The binder, a nanobody, covers a patch of a bacterial PqqD family protein where an exposed strand runs beside a group of helices. Hydrophobic side chains line the middle of this patch, with lysines and an arginine around it.

Target sequence: MKKSEVEKSKINLLDLIPVRNIKWEKKEDGLIILFKPKFEHAFFKKYVLPRLKKPYYKIKLDHVGSFTWELCDGSLRVKEVAKNLKDKFGEDVEPLYDRLALFLKSLEKTHLIFYKRQNK

Starting nanobody sequence: QVQLVESGGGLVQPGGSLRLSCAASGFTIDLSRMTWVRQAPGKGPEWIAVILGPFAVYRTDSTKGRFTISRDNAKNTLYLQMTSLKPEDTALYYCAKVDIDTNEIEYRGPGTQVTVSS

Predicted structure:
Amino acid sequence: MKKSEVEKSKINLLDLIPVRNIKWEKKEDGLIILFKPKFEHAFFKKYVLPRLKKPYYKIKLDHVGSFTWELCDGSLRVKEVAKNLKDKFGEDVEPLYDRLALFLKSLEKTHLIFYKRQNK
Amino acid sequence: QVQLVESGGGLVQPGGSLRLSCAASGFTIDLSRMTWVRQAPGKGPEWIAVILGPFAVYRTDSTKGRFTISRDNAKNTLYLQMTSLKPEDTALYYCAKVDIDTNEIEYRGPGTQVTVSS
């Protein structure tokens, strides 16, 4: 009971599955640009945003961020994303888990990704 | 003690370039959400570039690529490279550490003045 309750009450970030949640493009140099709408409220998004000359903020990712973003297609757990990052970039991404967790938290807090659970 | 100190501002002619620096102490910029904000007289603050954390994530604004944000983690310093400067870029420029949970400015520096005038 005690150990089972602790495990049920915690969700390990490494077991979550990140999913891209915004318009994006891959440029010629392999780098990703994200297009975050200037308004998130439904009214402004529907009636104001389409009439703006520049309806989006552009967010440019570096090589590591771009590689990570492409992996966030709903097919990999965060632990698997981390393994791919280490395999690709080696020592250059260390401290890997701290950096990846912060990167993903930043994306999730700004609604650029969401998480789903593995059993779906 | 958290401290942010900007430098590199000044008077420059239209079309000129400047590189602003923001030296940080008391925290690691690599593990922080950082932003450059400008405040022009009579206007509200404008967030012009954001690093969302590691991997150099940032938000491009209406400067049409004239401004480039970067950082040097070894020096714990944030930069803003400004080119093709225009009179409307005249403002106080400051860097800030942003609280990820609230998306509000947690700490800011005193700023460095940029004046673009012929």

Numbering runs sequentially along each chain and follows no antibody scheme. All structures and binding effects here are computed, and only experiments could confirm them.

At the start, the binder's CDR2 loop sets Pro54 and Phe55 against the helices, and Tyr58 and Arg59 along the strand. CDR1 meets target Arg99, while CDR3 reaches target Leu102, Lys105 and Lys109. Each step mutates the current lead, the best design so far.

## Step 1: Y58K

How would Y58K change the binder's engagement with the target? It weakens predicted engagement. Binder Tyr58 lies against target Lys60, and their backbones share a hydrogen bond. Lysine removes the ring and may repel that neighbour, although the variant cannot be placed reliably enough to tell.

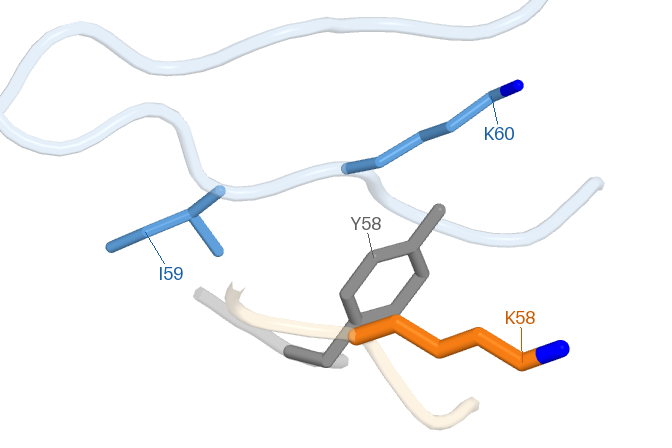
Y58K near target Ile59 and Lys60, with the old side chain gray, the new one orange and target residues blue. The close-ups each come from a single predicted structure, whose polar contacts are dashed; the discussion ignores those that don't recur across predictions.

## Step 2: S32F

Is binding better after S32F, or not? Not better; it is predicted to be about the same. Binder Ser32 in CDR1 only grazes target Leu102, and phenylalanine finds no lasting partner, while binder Ile100 slips off that leucine. The added ring seems to offer nothing, and it is not kept.

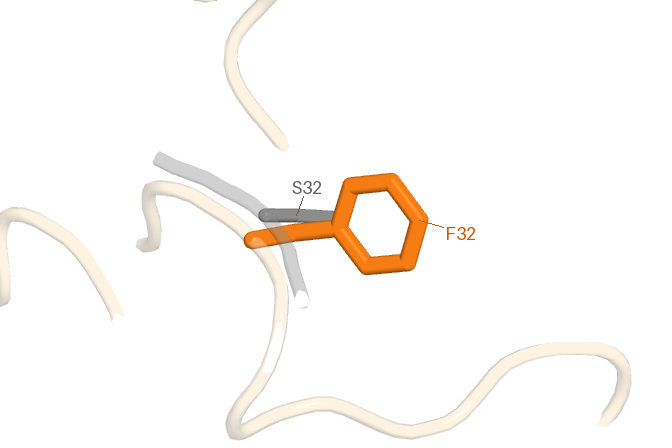
S32F, with no target residue near enough to draw.

## Step 3: P54F

Gain, loss or no change from P54F? A large predicted loss. Binder Pro54 nestles against Arg99 and Leu102 on a target helix, whereas the variant has no dependable binding arrangement. Proline is compact and restricts the backbone, so phenylalanine may crowd the helix or loosen the loop.

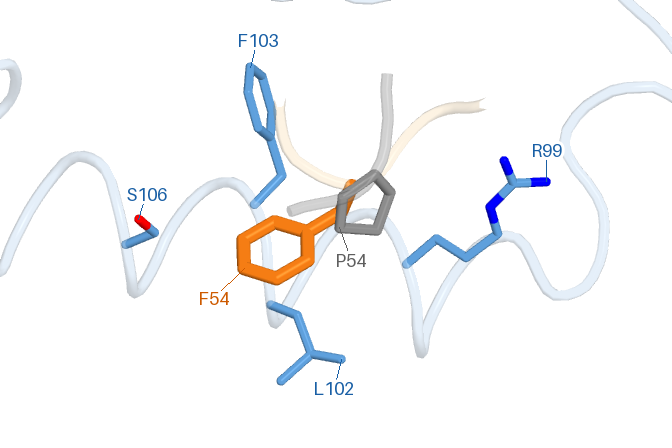
P54F beside target Arg99, Leu102, Phe103 and Ser106.

## Step 4: F55L/Y58N

Does the F55L/Y58N variant show enhanced affinity over the current lead? No, predicted affinity is greatly diminished. Binder Phe55 occupies a pocket formed by target Val64, Gly65, Arg99 and Phe103, and binder Tyr58 rests on the strand. Replacing both rings with smaller groups probably sacrifices packing, but the new contacts are uncertain and neither mutation can be blamed alone.

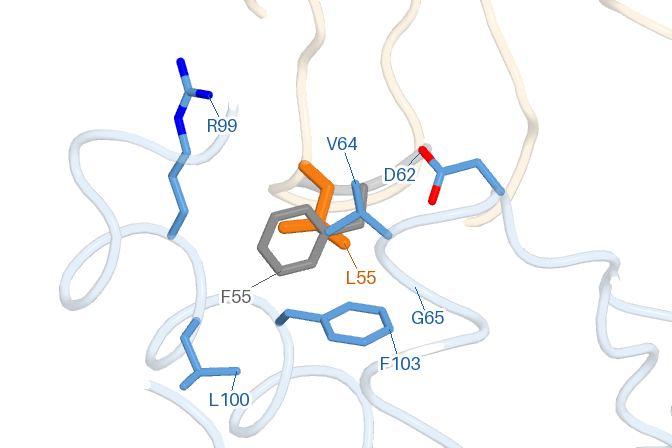
F55L among target Asp62, Val64, Gly65, Arg99, Leu100 and Phe103.

## Step 5: D30E/L31Y

Is D30E/L31Y harmful or helpful to the complex? Neither; it is modelled as roughly neutral. Binder Glu30 keeps the salt bridge that aspartate makes with target Arg99. Binder residue 31 shifts from that arginine to target Leu102, which binder Ile100 leaves. These exchanges may cancel out, and the starting design remains the current lead.

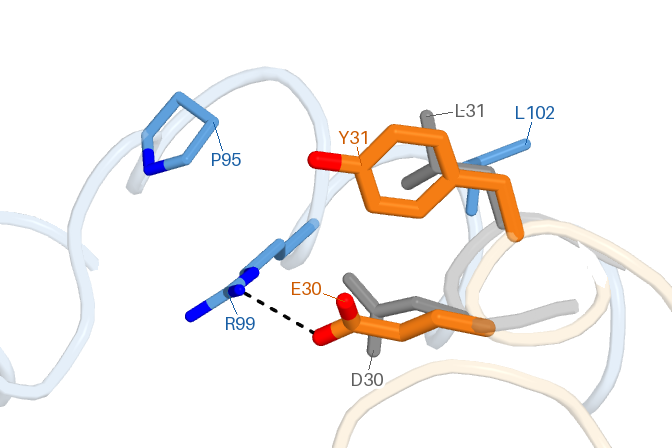
D30E/L31Y near target Pro95, Arg99 and Leu102.

## Step 6: V57T

How does the V57T variant stack up against the current lead on binding? Ahead of it in the prediction, so V57T is carried forward. Binder Val57 only brushes target Ile59, Lys60 and Leu61, while threonine forms a backbone-to-backbone hydrogen bond with that lysine.

Elsewhere, binder Phe55 gains packing on target Asp62, binder Tyr58 meets target Ile59, and binder Asp61 forms a salt bridge with target Lys38. Threonine keeps valine's strand-friendly branching but is more polar, which may help the two backbones settle together.

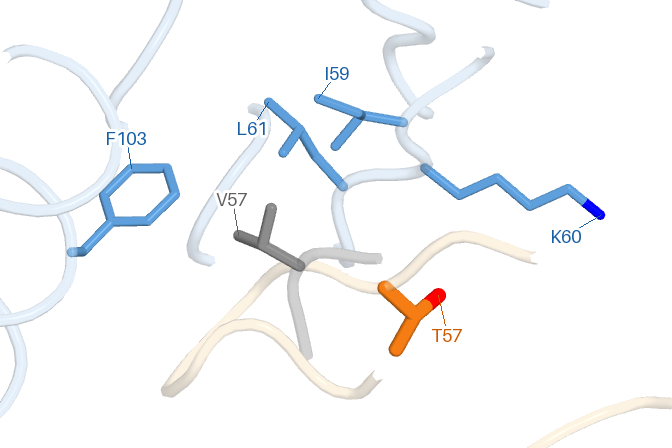
V57T beside target Ile59, Lys60, Leu61 and Phe103.

## Step 7: P54V/T57D

How would P54V/T57D alter engagement with the target? It is expected to weaken it sharply. The mutations replace the proline against the helix and the threonine paired with target Lys60, and no trustworthy placement emerges. Valine lacks proline's constraint and aspartate generally suits strands poorly, so either could be responsible.

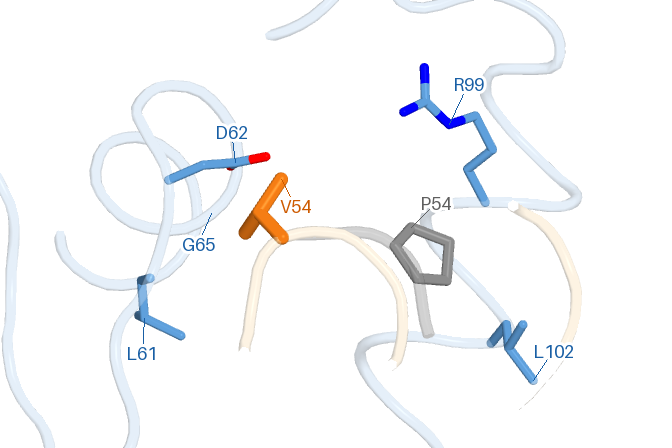
P54V, laid onto the earlier design's pose, near target Leu61, Asp62, Gly65, Arg99 and Leu102.

## Step 8: F55W/Y58W

Is binding better after F55W/Y58W, or not? Better, yes, by a wide computed margin, and both mutations are kept. Binder Trp55 retains phenylalanine's pocket contacts and backbone hydrogen bond to target Asp62, and also reaches target Leu85 and Leu100. Binder Trp58 stays on target Ile59 and adds target Tyr57.

Binder Leu52 gains a backbone hydrogen bond to target Ser106, while binder Asp101 loses one to target Lys109. The larger rings probably bury more hydrophobic surface, though this step cannot divide the credit between them.

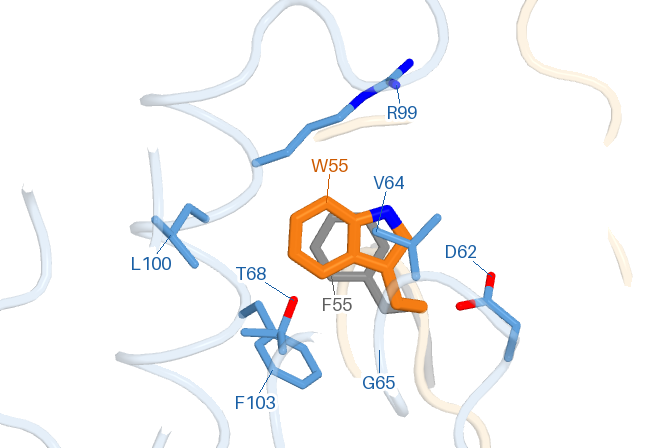
F55W among target Asp62, Val64, Gly65, Thr68, Arg99, Leu100 and Phe103.

## Step 9: W55F

Gain, loss or no change from W55F? A large loss in modelled binding. Phenylalanine keeps the backbone bond to target Asp62 but falls short of target Leu85 and Leu100. A new contact between binder Asp61 and target Lys54 does not compensate. This reversal isolates binder Trp55 and suggests that filling the pocket matters.

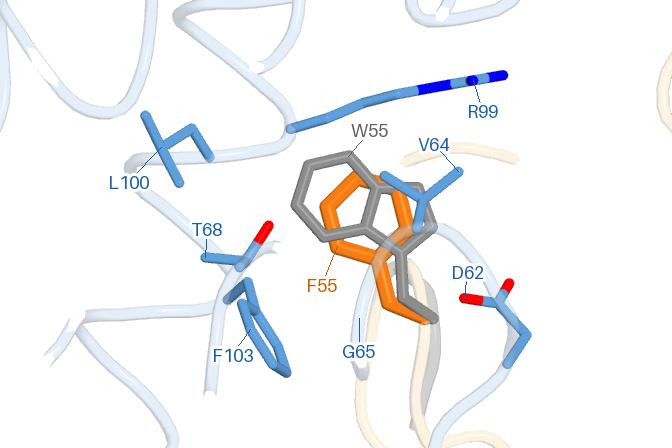
W55F with target Val64, Gly65, Leu100, Phe103 and their neighbours.

## Step 10: R59N

Does the R59N variant show enhanced affinity over the current lead? Yes, predicted affinity is enhanced, and R59N is carried forward. Binder Arg59 by now sits close to target Lys60, positive against positive. Neutral asparagine makes only glancing contact with target Lys58, so the benefit probably comes from relieving repulsion.

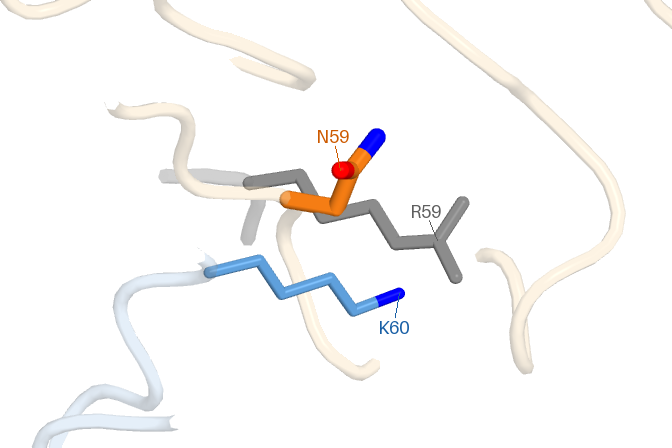
R59N beside target Lys60.

## Step 11: W58D

Is W58D harmful or helpful to the complex? Very harmful, by prediction. Binder Trp58 leans on target Tyr57, whereas aspartate touches target Ile59 instead. Binder Pro54 also parts from target Phe103, and binder Ile100 from target Leu102. A small charged group appears to be a poor substitute for a broad ring on this strand.

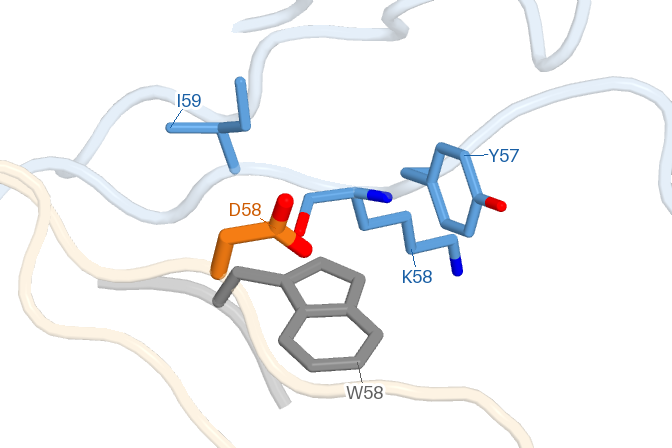
W58D near target Tyr57, Lys58 and Ile59.

## Step 12: D30E

How does the D30E variant compare with the current lead on binding? It is predicted to fall behind. Either acid forms a salt bridge with target Arg99, but binder Ile100 loses touch with target Leu102. That contact also disappears in the neutral steps 2 and 5, so the contacts do not fully explain the result.

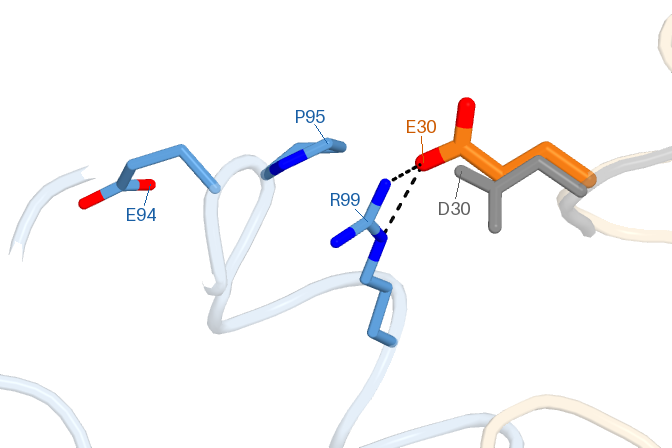
D30E near target Glu94, Pro95 and Arg99.

## Step 13: W58Y

How would W58Y change the binder's engagement? It weakens computed engagement. Both rings rest on target Tyr57, so the contacts show no clear cause. Tryptophan's broader face may simply cover that residue better.

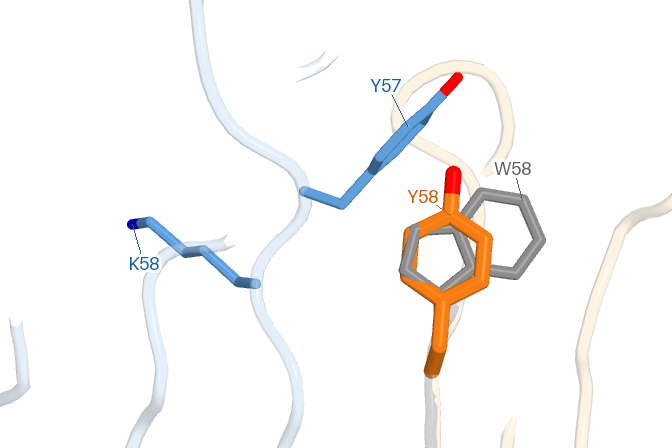
W58Y beside target Tyr57 and Lys58.

## Step 14: W55F

With binder Asn59 now in place, is binding better after W55F, or not? Not; it is predicted to be worse. The backbone bond to target Asp62 survives, but the smaller ring misses target Leu100, and binder Leu52 loses its hydrogen bond to target Ser106. Reach into the pocket again seems to count.

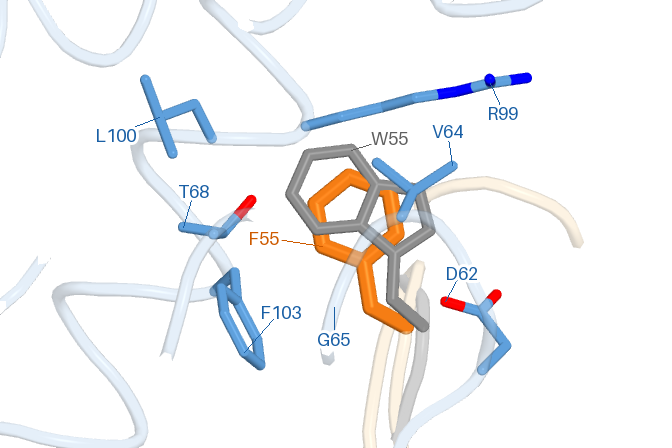
W55F among target Asp62, Val64, Gly65, Thr68, Arg99, Leu100 and Phe103.

## Step 15: D30G/L52Y

Gain, loss or no change from D30G/L52Y? A heavy predicted loss. Binder Gly30 has no side chain to continue the salt bridge with target Arg99. Binder Tyr52 touches target Ile59 as leucine does, but lacks the backbone bond to target Ser106. Binder Leu31 also leaves target Asp98, and binder Ile100 leaves target Leu102. Both mutations may contribute.

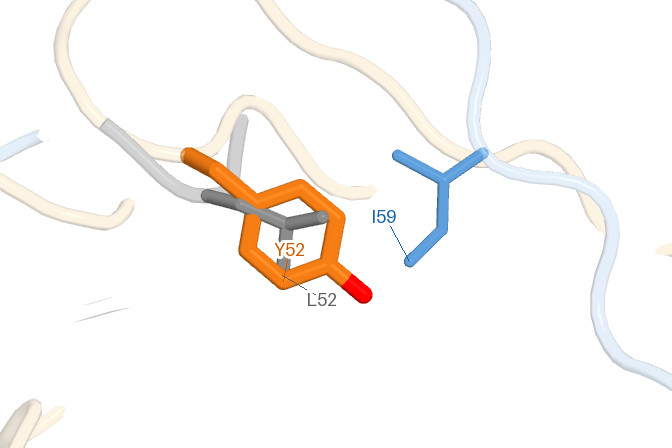
L52Y beside target Ile59.

## Step 16: L31Y/L52Y

Does the L31Y/L52Y variant show enhanced affinity over the current lead? No, computed affinity is much diminished. Binder Tyr31 keeps leucine's contacts with target Asp98 and Arg99 and adds target Pro95 and Leu102. However, binder Tyr52 again lacks the bond to target Ser106, and binder Pro54 loses target Phe103. Suspicion falls on L52Y, shared with the previous step, although it is never tested alone.

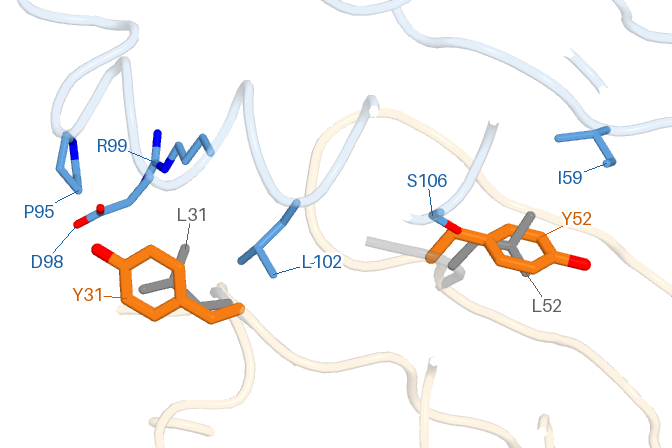
L31Y/L52Y with target Ile59, Pro95, Asp98, Arg99, Leu102 and Ser106.

## Step 17: S32V/D101T

Is S32V/D101T harmful or helpful to the complex? Harmful, as modelled. Binder Asp101 forms a salt bridge with target Lys105, whereas threonine merely skims target Lys109. Binder Val32 gives up serine's faint touch on target Leu102.

The binder also loses Leu52's hydrogen bond and Ile100's packing on target Leu102, though its Asp61 gains a salt bridge with target Lys54. Removing the CDR3 charge is a plausible cause, but the paired mutations leave that open.

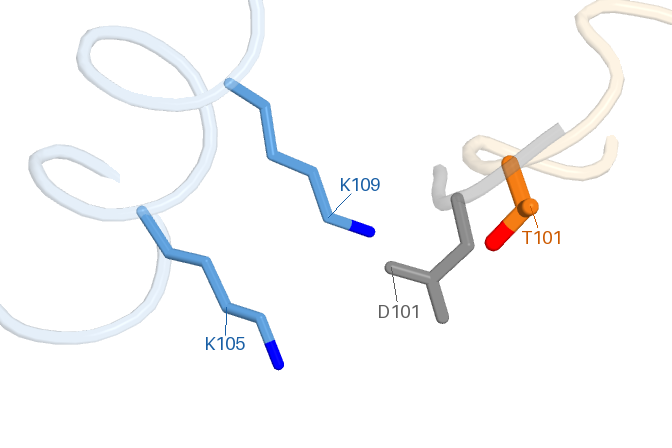
D101T near target Lys105 and Lys109.

## Step 18: L52S

How does the L52S variant stack up against the current lead on binding? Far behind it in the prediction. Serine preserves the backbone bond to target Ser106 but loses leucine's packing on target Ile59, and binder Trp58 picking up that isoleucine does not compensate. The hydrophobic side chain therefore seems important in itself.

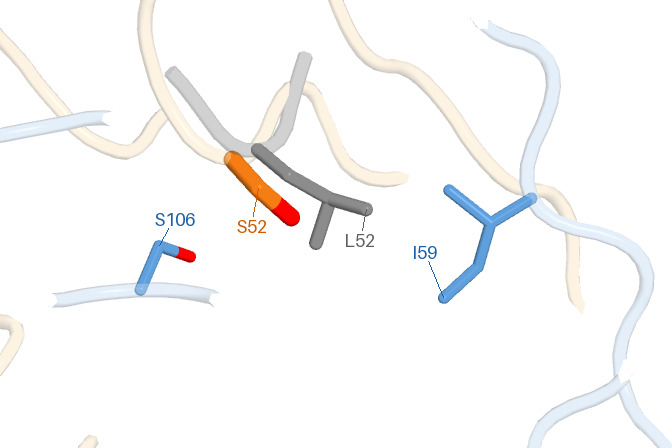
L52S near target Ile59 and Ser106.

## What this target wants

The best design overall carries F55W/V57T/Y58W/R59N, all in CDR2. It is predicted to bind far better than the start, with a confidently modelled interface.

Final sequence: QVQLVESGGGLVQPGGSLRLSCAASGFTIDLSRMTWVRQAPGKGPEWIAVILGPWATWNTDSTKGRFTISRDNAKNTLYLQMTSLKPEDTALYYCAKVDIDTNEIEYRGPGTQVTVSS

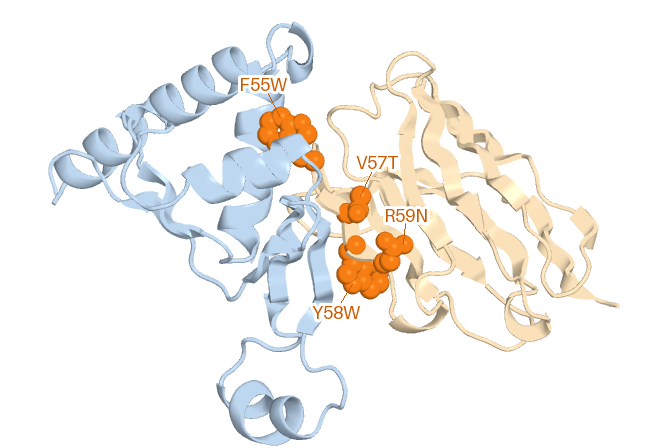
The final complex, with the target pale blue, the binder pale orange and the F55W/V57T/Y58W/R59N side chains as orange spheres.

The predictions favor an interface carried by CDR2. They prefer tryptophan at binder position 55, filling the pocket toward target Leu100, and at binder position 58, covering target Tyr57. They also favor compact binder Pro54 against the helix, binder Thr57 pairing with the target's backbone, and binder Leu52, which combines hydrophobic packing with a backbone hydrogen bond.

Around this core, the favored design has a neutral residue at binder position 59 and aspartates at binder positions 30 and 101, facing target Arg99 and Lys105. The predictions argue against positive charge near target Lys60 and, on the binder, against smaller side chains at 55 or 58, a bulky ring at 54, and serine or probably tyrosine at 52.